The site posed two chemical problems at once: an exposed strand edge whose backbone needed hydrogen-bond partners, and neighbouring helices that mixed nonpolar side chains with acidic ones. The target was a phosphogluconate dehydrogenase (decarboxylating) C-terminal domain-containing protein from Paenibacillaceae.

Target: MAAKQAIVCALMQGPEADYEAGERIAREMYAPVMRAHRITVEQMAVLEPAMAETVGAMMATVLGEAMEEAVSRGVPYEAAKDFMLGHINIELAIVFEKVNPFSDACLVAIEYGRKAMIKEGWRELFRPESIREQIDIMLHPEKLQALKAEG

Starting minibinder, 92 residues: MLKVEAIAVSFNSRLGLAFVIYKYGDEIRVLVFDARSGDVVNLPVEEAIKTVREAIKNGTSIKPKEDDEVPDELLKDERVPPLPSFVLRKKK

Predicted complex (target, then binder):
Amino acid sequence: MAAKQAIVCALMQGPEADYEAGERIAREMYAPVMRAHRITVEQMAVLEPAMAETVGAMMATVLGEAMEEAVSRGVPYEAAKDFMLGHINIELAIVFEKVNPFSDACLVAIEYGRKAMIKEGWRELFRPESIREQIDIMLHPEKLQALKAEG
Amino acid sequence: MLKVEAIAVSFNSRLGLAFVIYKYGDEIRVLVFDARSGDVVNLPVEEAIKTVREAIKNGTSIKPKEDDEVPDELLKDERVPPLPSFVLRKKK
């Protein structure tokens, strides 16, 4: 694999020389590096856990569950998997690479799905206090079980 | 007891590798987390570079030779959010 990597780096504490040392070490470890994005620790927390795990991994799990639902209704497993992954590739290209817009019919389905499956106000997950709560629950997972019992 | 102080964190989402660079007294060490395996490796800087580069070159996961010994100070440091989420999933 000769593809250059894009990485993120943040200074935790200390002088700027420590950041420069950290980025240099990161570039050596991940070589070859195309780009190192310097961000703050707070911005790192927005990326992980909020964006990548609380939203991203959760949504990937829902995609897997949708596939299993199709299988439970008689679709062969390999067909459902191939169909899902093929469509996700196209959809990711539309959303992130802007190659072509979704069709009008697909936009209707997206709106229906958003209303049926996404809690209004979900962007509150990215507020600092919510991110701290997410980290706290990850460090103390028994707190999540208590929340499930209440709900 | 030597002072443990996180200096910098870095993440490569394409490879699923995160690491924290930290000071342990006068020594600089690296915690490397491999998100695919869930393993954590605690190494001096030069050894960490060799290990990570070899794993990338060979297309293999990073595997610890001993059980991880992540300093408690880093596990409790709220300023290291990526590391706690990866490490806690690995820690038993």
């Amino acid at each position: 694999m000769a593809a250059k990597q894009a990485i993120v780096c943040a200074l935790m504490q200390g002088p700027e020389a420590d950041y420069e040392a950290g980025e240099r070490i990161a570039r050596e470890m991940y070589a070859p590096v195309m780009r190192a994005h310097r961000i703050t620790v707070e911005q790192m927390a927005v990326l992980e856990p909020a964006m990548a795990e609380t939203v991203g991994a959760m949504m990937a799990t829902v995609l897997g569950e949708a596939m299993e639902e199709a299988v439970s209704r008689g679709v062969p497993y390999e067909a459902a998997k191939d169909f899902m992954l093929g469509h996700i590739n196209i959809e990711l290209a539309i959303v992130f690479e802007k190659v072509n817009p979704f069709s009008d019919a697909c936009l209707v389905a997206i709106e229906y799905g958003r209303k049926a499956m996404i809690k209004e106000g979900w962007r509150e997950l990215f507020r600092p206090e919510s991110i701290r709560e997410q980290i706290d629950i990850m460090l103390h997972p028994e707190k999540l079980q208590a929340l499930k019992a209440e709900g | 007891m030597l002072k443990v102080e996180a200096i910098a964190v870095s993440f490569n989402s394409r490879l699923g590798l995160a690491f924290v660079i930290y000071k342990y007294g006068d020594e600089i060490r690296v915690l490397v987390f491999d998100a695919r395996s869930g393993d954590v490796v605690n190494l001096p800087v030069e050894e960490a570079i060799k290990t990570v580069r070899e794993a990338i070159k060979n297309g293999t996961s990073i595997k610890p030779k001993e059980d991880d010994e992540v300093p408690d100070e880093l596990l409790k440091d709220e300023r290291v959010p990526p590391l706690p989420s990866f490490v806690l999933r690995k820690k038993k």

All structures and binding changes here were computational predictions, not experimental observations. Initially, the binder's first strand paired with target Val8, Ala10 and Met12, while its sheet and first helix covered target Ile25, Met29 and Tyr30.

## Mutant 1

R14L+V45E left predicted binding essentially unchanged. The binder's loop residue 14 went from grazing the target's N-terminus to packing on target Gln5. Helical Glu45 kept valine's contact with target Ile25 and added a salt bridge to target Arg24, without net benefit.

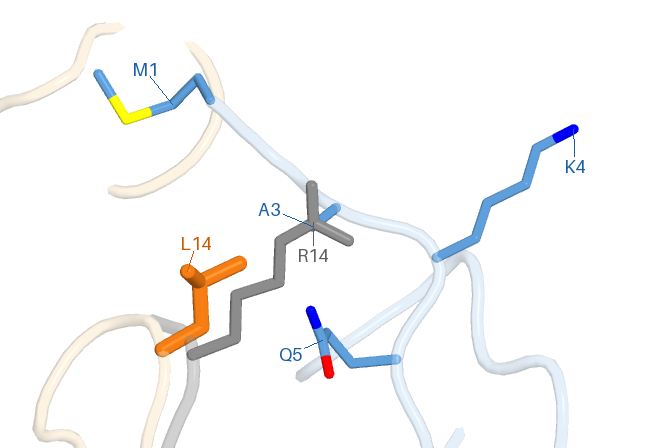
R14L near target Met1, Ala3, Lys4 and Gln5, with the old side chain gray, the new one orange and target residues blue. Each close-up shows one of several predicted models, with close polar atoms joined by dashes; a bond that most other predictions lack is treated as absent in the text.

## Mutant 2

For S10M+F11R+A18I, the predicted effect was neutral. On the binder's first strand, Met10 traded serine's hydrogen bond to the target backbone for packing on target Gly22 and Ala26, and Arg11 paired with target Glu48. Binder Ile18 stayed marginal, while Pro81 and Pro82 lost contacts, possibly offsetting the gains.

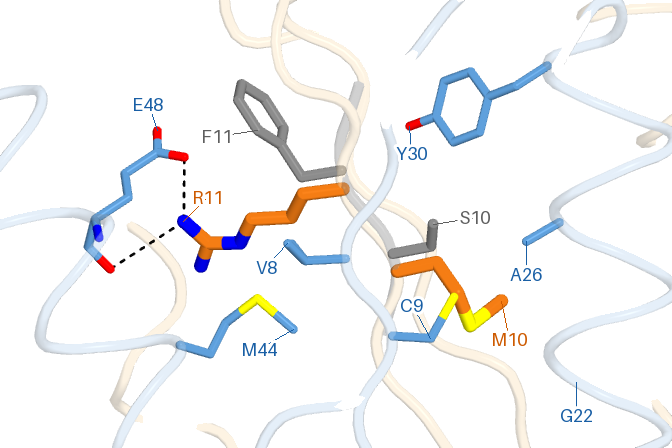
S10M and F11R with target Val8, Cys9, Gly22, Ala26 and Glu48.

## Mutant 3

A6M was predicted to bind about as tightly as the working design. Like alanine, this strand methionine lay against target Met12 and hydrogen-bonded to target Gln13 through its backbone. The extra length found no new partner.

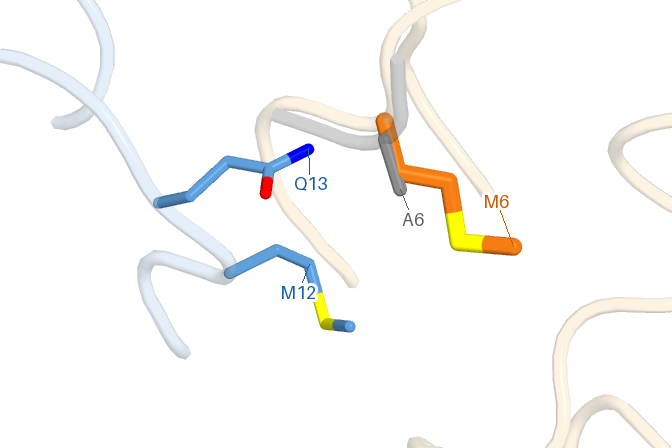
A6M beside target Met12 and Gln13.

## Mutant 4

A8G+A48M+F86S was predicted to bind more weakly. Binder Ala8 and Ala48 had only brushed the target, whereas Phe86, in the third helix, had rested on target Glu48. The mutant had no reliable modelled pose, so the cause remained unclear.

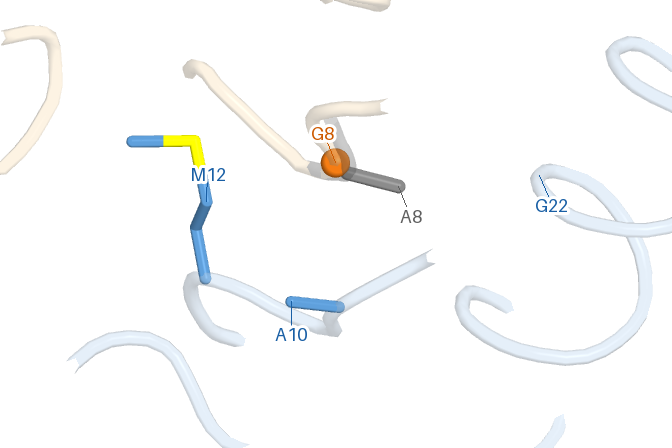
A8G near target Ala10, Met12 and Gly22.

## Mutant 5

E5L+I7F+V52R was predicted to destabilize the complex. Binder Glu5 had been peripheral, but Ile7 had paired with the backbone of target Met12, and Val52 had covered target Met29. A charge against that methionine may have been costly, though no dependable pose emerged to show it.

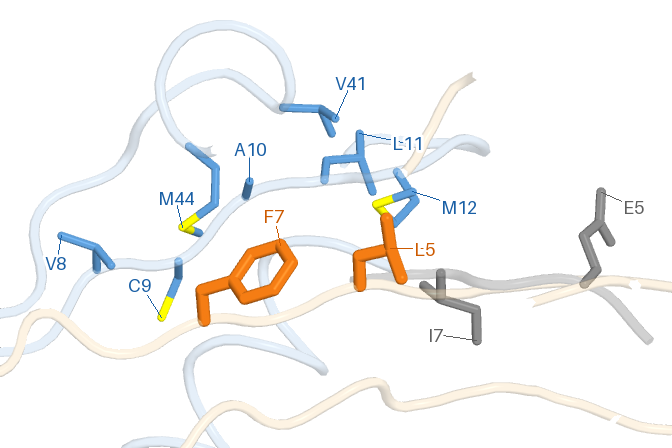
I7F and E5L laid onto the earlier pose, with target Val8 through Met12, Val41 and Met44.

## Mutant 6

A6M+F86V made no appreciable predicted difference. Binder Met6 again kept alanine's contacts. Val86 lost phenylalanine's packing on target Glu48, which binder Phe11 now touched, suggesting that the ring at 86 was dispensable.

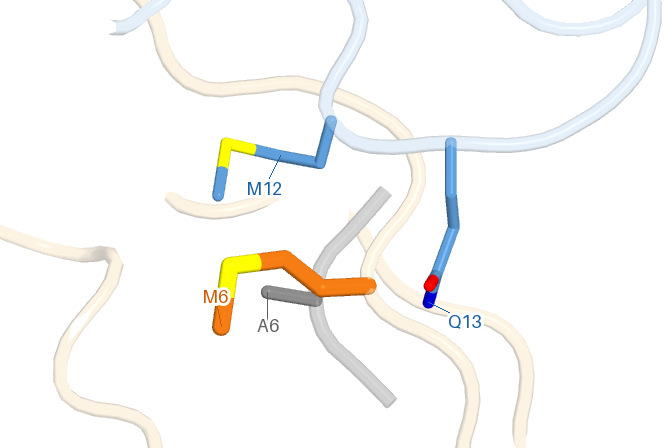
A6M with target Met12 and Gln13.

## Mutant 7

With L15P+A48R+I49N, predicted binding was far weaker. Binder Leu15 had contacted target Gln5, and helical Ile49 had lain against target Glu28 and Met29, with Ala48 close by. Polar replacements may have spoiled this nonpolar patch, or proline distorted the loop; the pose was too uncertain to tell.

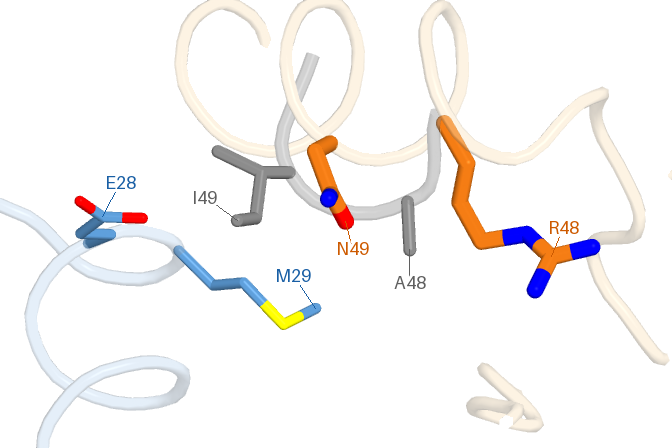
I49N and A48R laid onto the earlier pose beside target Glu28 and Met29.

## Mutant 8

L17K was predicted neither to stabilize nor to destabilize the complex. This second-strand binder residue hydrogen-bonded to target Tyr30 through its backbone, which lysine did equally well.

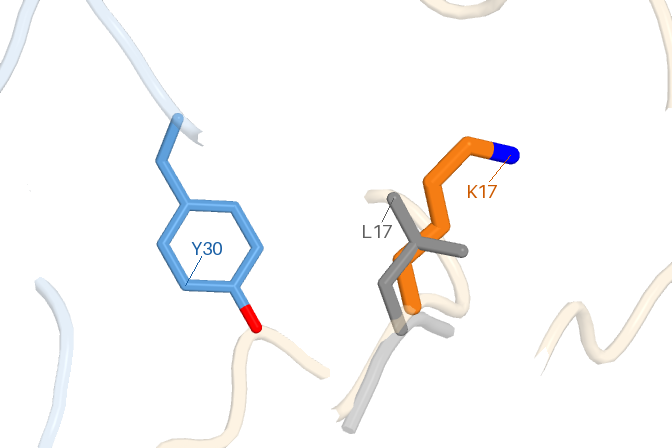
L17K beside target Tyr30.

## Mutant 9

Predicted binding held steady with R53H+R89K. Binder His53 preserved the hydrogen bond to the backbone of target Glu28 but lost packing on target Met29. Binder Lys89 dropped arginine's salt bridge to target Glu53. Neither lost contact appeared essential.

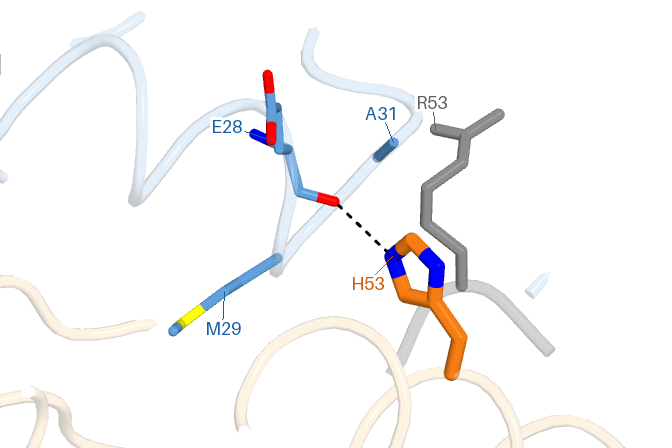
R53H with target Glu28, Met29 and Ala31.

## Mutant 10

V45L was predicted to bind more tightly and became the working design. Both side chains packed from the binder's first helix onto target Ile25, so leucine's longer nonpolar reach plausibly improved the fit. Elsewhere, binder Phe11 met target Glu48, while Pro81 and Pro82 each lost a contact.

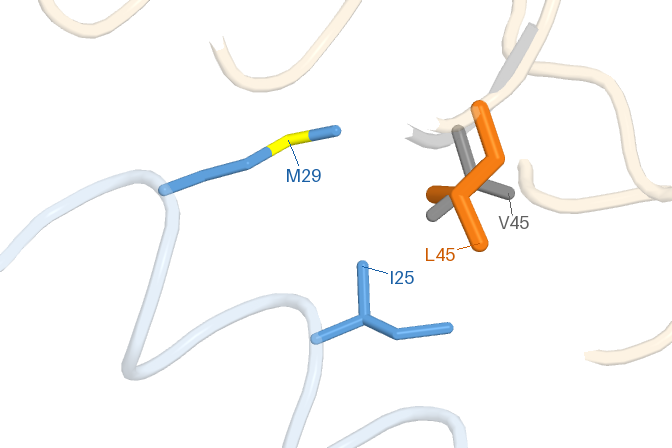
V45L near target Ile25 and Met29.

## Mutant 11

The predicted effect of V9L+S10Y+R53V was negative. Binder Val9 and Ser10 had sat within the strand pairing, against target Met12, Met44 and Cys9, and Arg53 had bonded to the backbone of target Glu28. Crowding along the strand was one possibility, but the mutant could not be placed reliably.

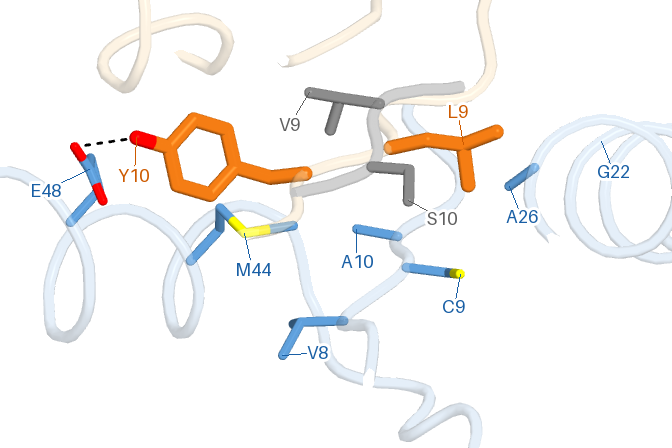
V9L and S10Y with target Val8, Cys9, Ala10, Ala26 and Met44.

## Mutant 12

R79K left predicted binding where it was. The binder's loop arginine had only skimmed target Gln13, and lysine made no lasting contact, so little was at stake.

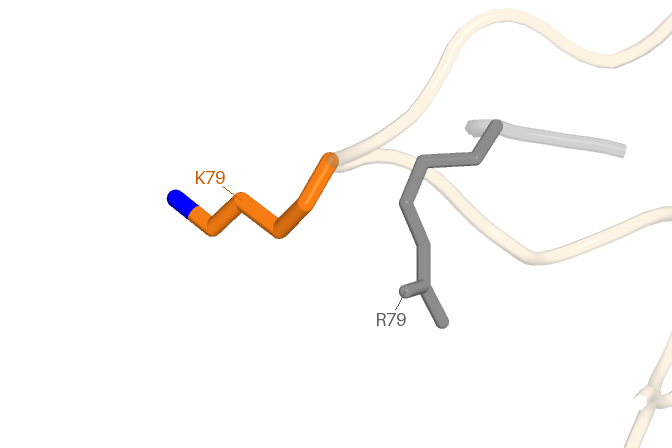
R79K, with the old binder laid onto the new pose and no target residue close enough to draw.

## Mutant 13

A8G+R79K was also predicted to be neutral. Binder Gly8 lost alanine's faint contact with target Gly22, and Lys79 remained unengaged, while Ile7 gained backbone pairing with target Gln13. Glycine alone therefore seemed unlikely to explain mutant 4.

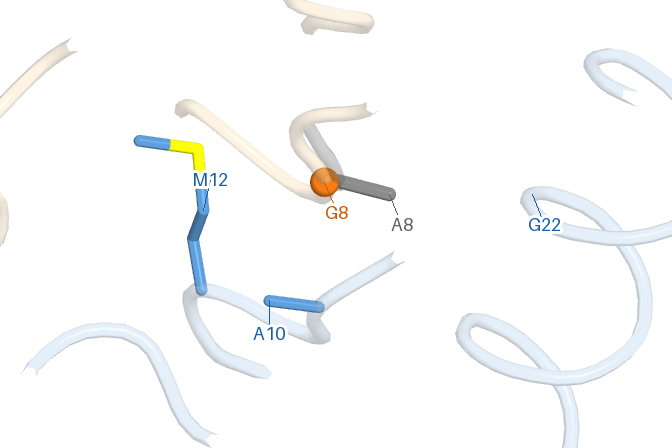
A8G beside target Ala10, Met12 and Gly22.

## Mutant 14

L15V+F19Y+F86H weakened predicted binding. Binder Tyr19 retained phenylalanine's packing on target Ala26, Met29 and Tyr30 and added a hydrogen bond to the Ala26 backbone. However, binder Val15 withdrew from target Gln5, and His86 from target Glu48 and Glu53. Lost packing or the cost of burying a hydroxyl may have outweighed the new bond.

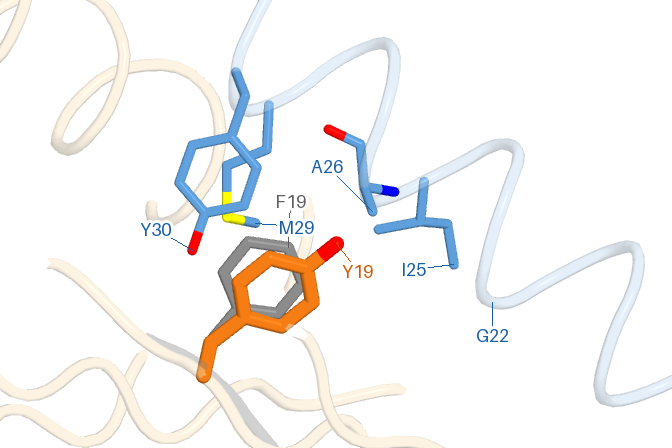
F19Y among target Gly22, Ile25, Ala26, Met29 and Tyr30.

## Mutant 15

S10A+F11H+A35K was predicted to stabilize the complex and was carried forward. Binder Ala10 gave up serine's hydrogen bond, but His11 kept its strand pairing with target Val8 and hydrogen-bonded to target Glu48. Binder Lys35, in a loop where alanine had made no stable contact, formed salt bridges with target Glu48 and Glu53. Complementing these acids plausibly helped, although no substitution was tested alone.

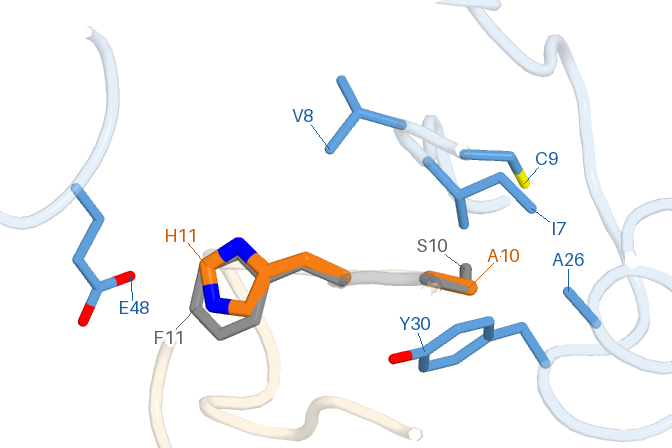
F11H and S10A with target Val8, Cys9, Ala26, Tyr30 and Glu48.

## Mutant 16

Predicted binding was stronger with A8V+F19A, which became the working design. Binder Val8, a branched residue suited to strands, packed on target Tyr19 and Gly22, where alanine had made only glancing contacts. Binder Ala19 surrendered the ring's packing on target Met29 and Tyr30 but made a backbone hydrogen bond to Tyr30. Redistributing bulk may have seated the sheet better; the individual contributions were unresolved.

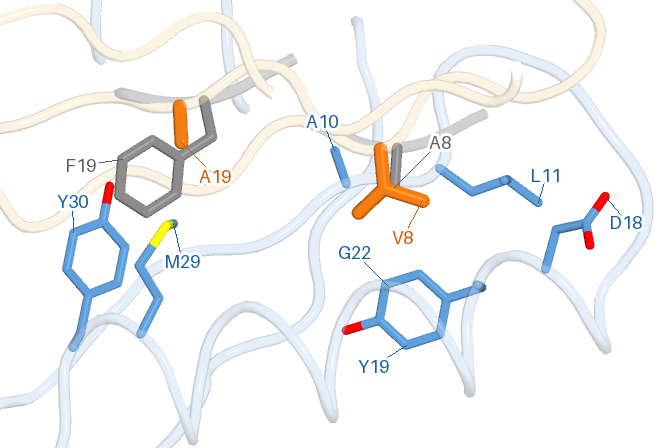
A8V and F19A with target Tyr19, Gly22, Met29 and Tyr30.

## Mutant 17

A6P+H11Y produced no clear predicted change, and the working design stayed. Binder Pro6 lay on target Met12 and Gln13, whereas alanine had touched target Asp18. Binder Tyr11 kept the strand pairing but exchanged histidine's hydrogen bond to target Glu48 for packing, suggesting that this bond was replaceable.

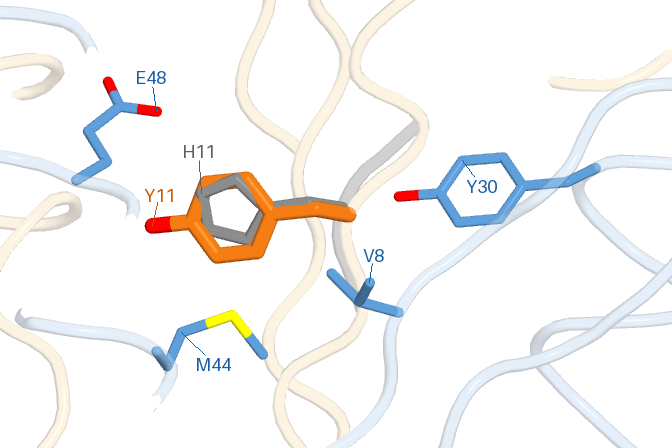
H11Y with target Val8, Tyr30, Met44 and Glu48.

## Mutant 18

V9A+R14Q+A19T was predicted to bind much like the working design and was not retained. Binder Ala9 lost valine's reach to target Met44. Possibly in compensation, binder Gln14 bonded to the backbone of target Ala6, and Thr19 packed on target Met29 and Tyr30 while hydrogen-bonding to the latter.

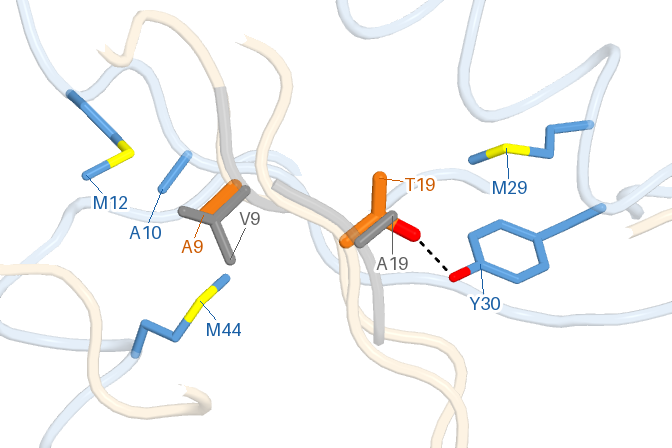
V9A and A19T with target Ala10, Met12, Met29, Tyr30 and Met44.

## The resulting design

Mutant 16 was the best overall, carrying A8V+S10A+F11H+F19A+A35K+V45L. It was predicted to bind far more tightly than the start, with a confidently modelled interface.

Final sequence: MLKVEAIVVAHNSRLGLAAVIYKYGDEIRVLVFDKRSGDVVNLPLEEAIKTVREAIKNGTSIKPKEDDEVPDELLKDERVPPLPSFVLRKKK

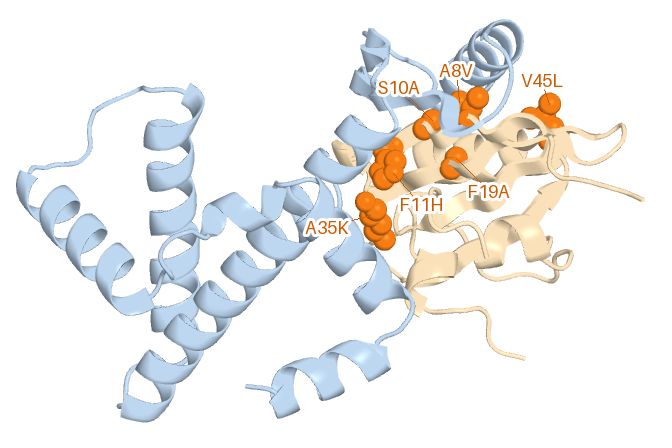
The final complex, with the target pale blue, the binder pale orange and substituted side chains as orange spheres.

## What the predictions favored

The predictions favored a binder strand whose positions 7, 9 and 11 paired with the backbone of target Met12, Ala10 and Val8. Compact side chains suited the sheet: valine at 8 against target Tyr19 and Gly22, together with alanines at 10 and 19 near target Tyr30.

On the binder's helix, they favored nonpolar Leu45 against target Ile25, the only gain traced to a single substitution, with Ile49 and Val52 covering target Met29. Target Glu48 was well served by binder Lys35 and His11, though tyrosine at 11 was tolerated.

Combinations to avoid put charged or polar residues at binder positions 48, 49 and 52, or aromatic rings at 7 and 10, or tyrosine at 19; each warning came from a multiple mutant and remained tentative. Extra salt bridges did not by themselves guarantee stronger predicted binding, and changes at binder positions 6, 17 and 79 made little difference.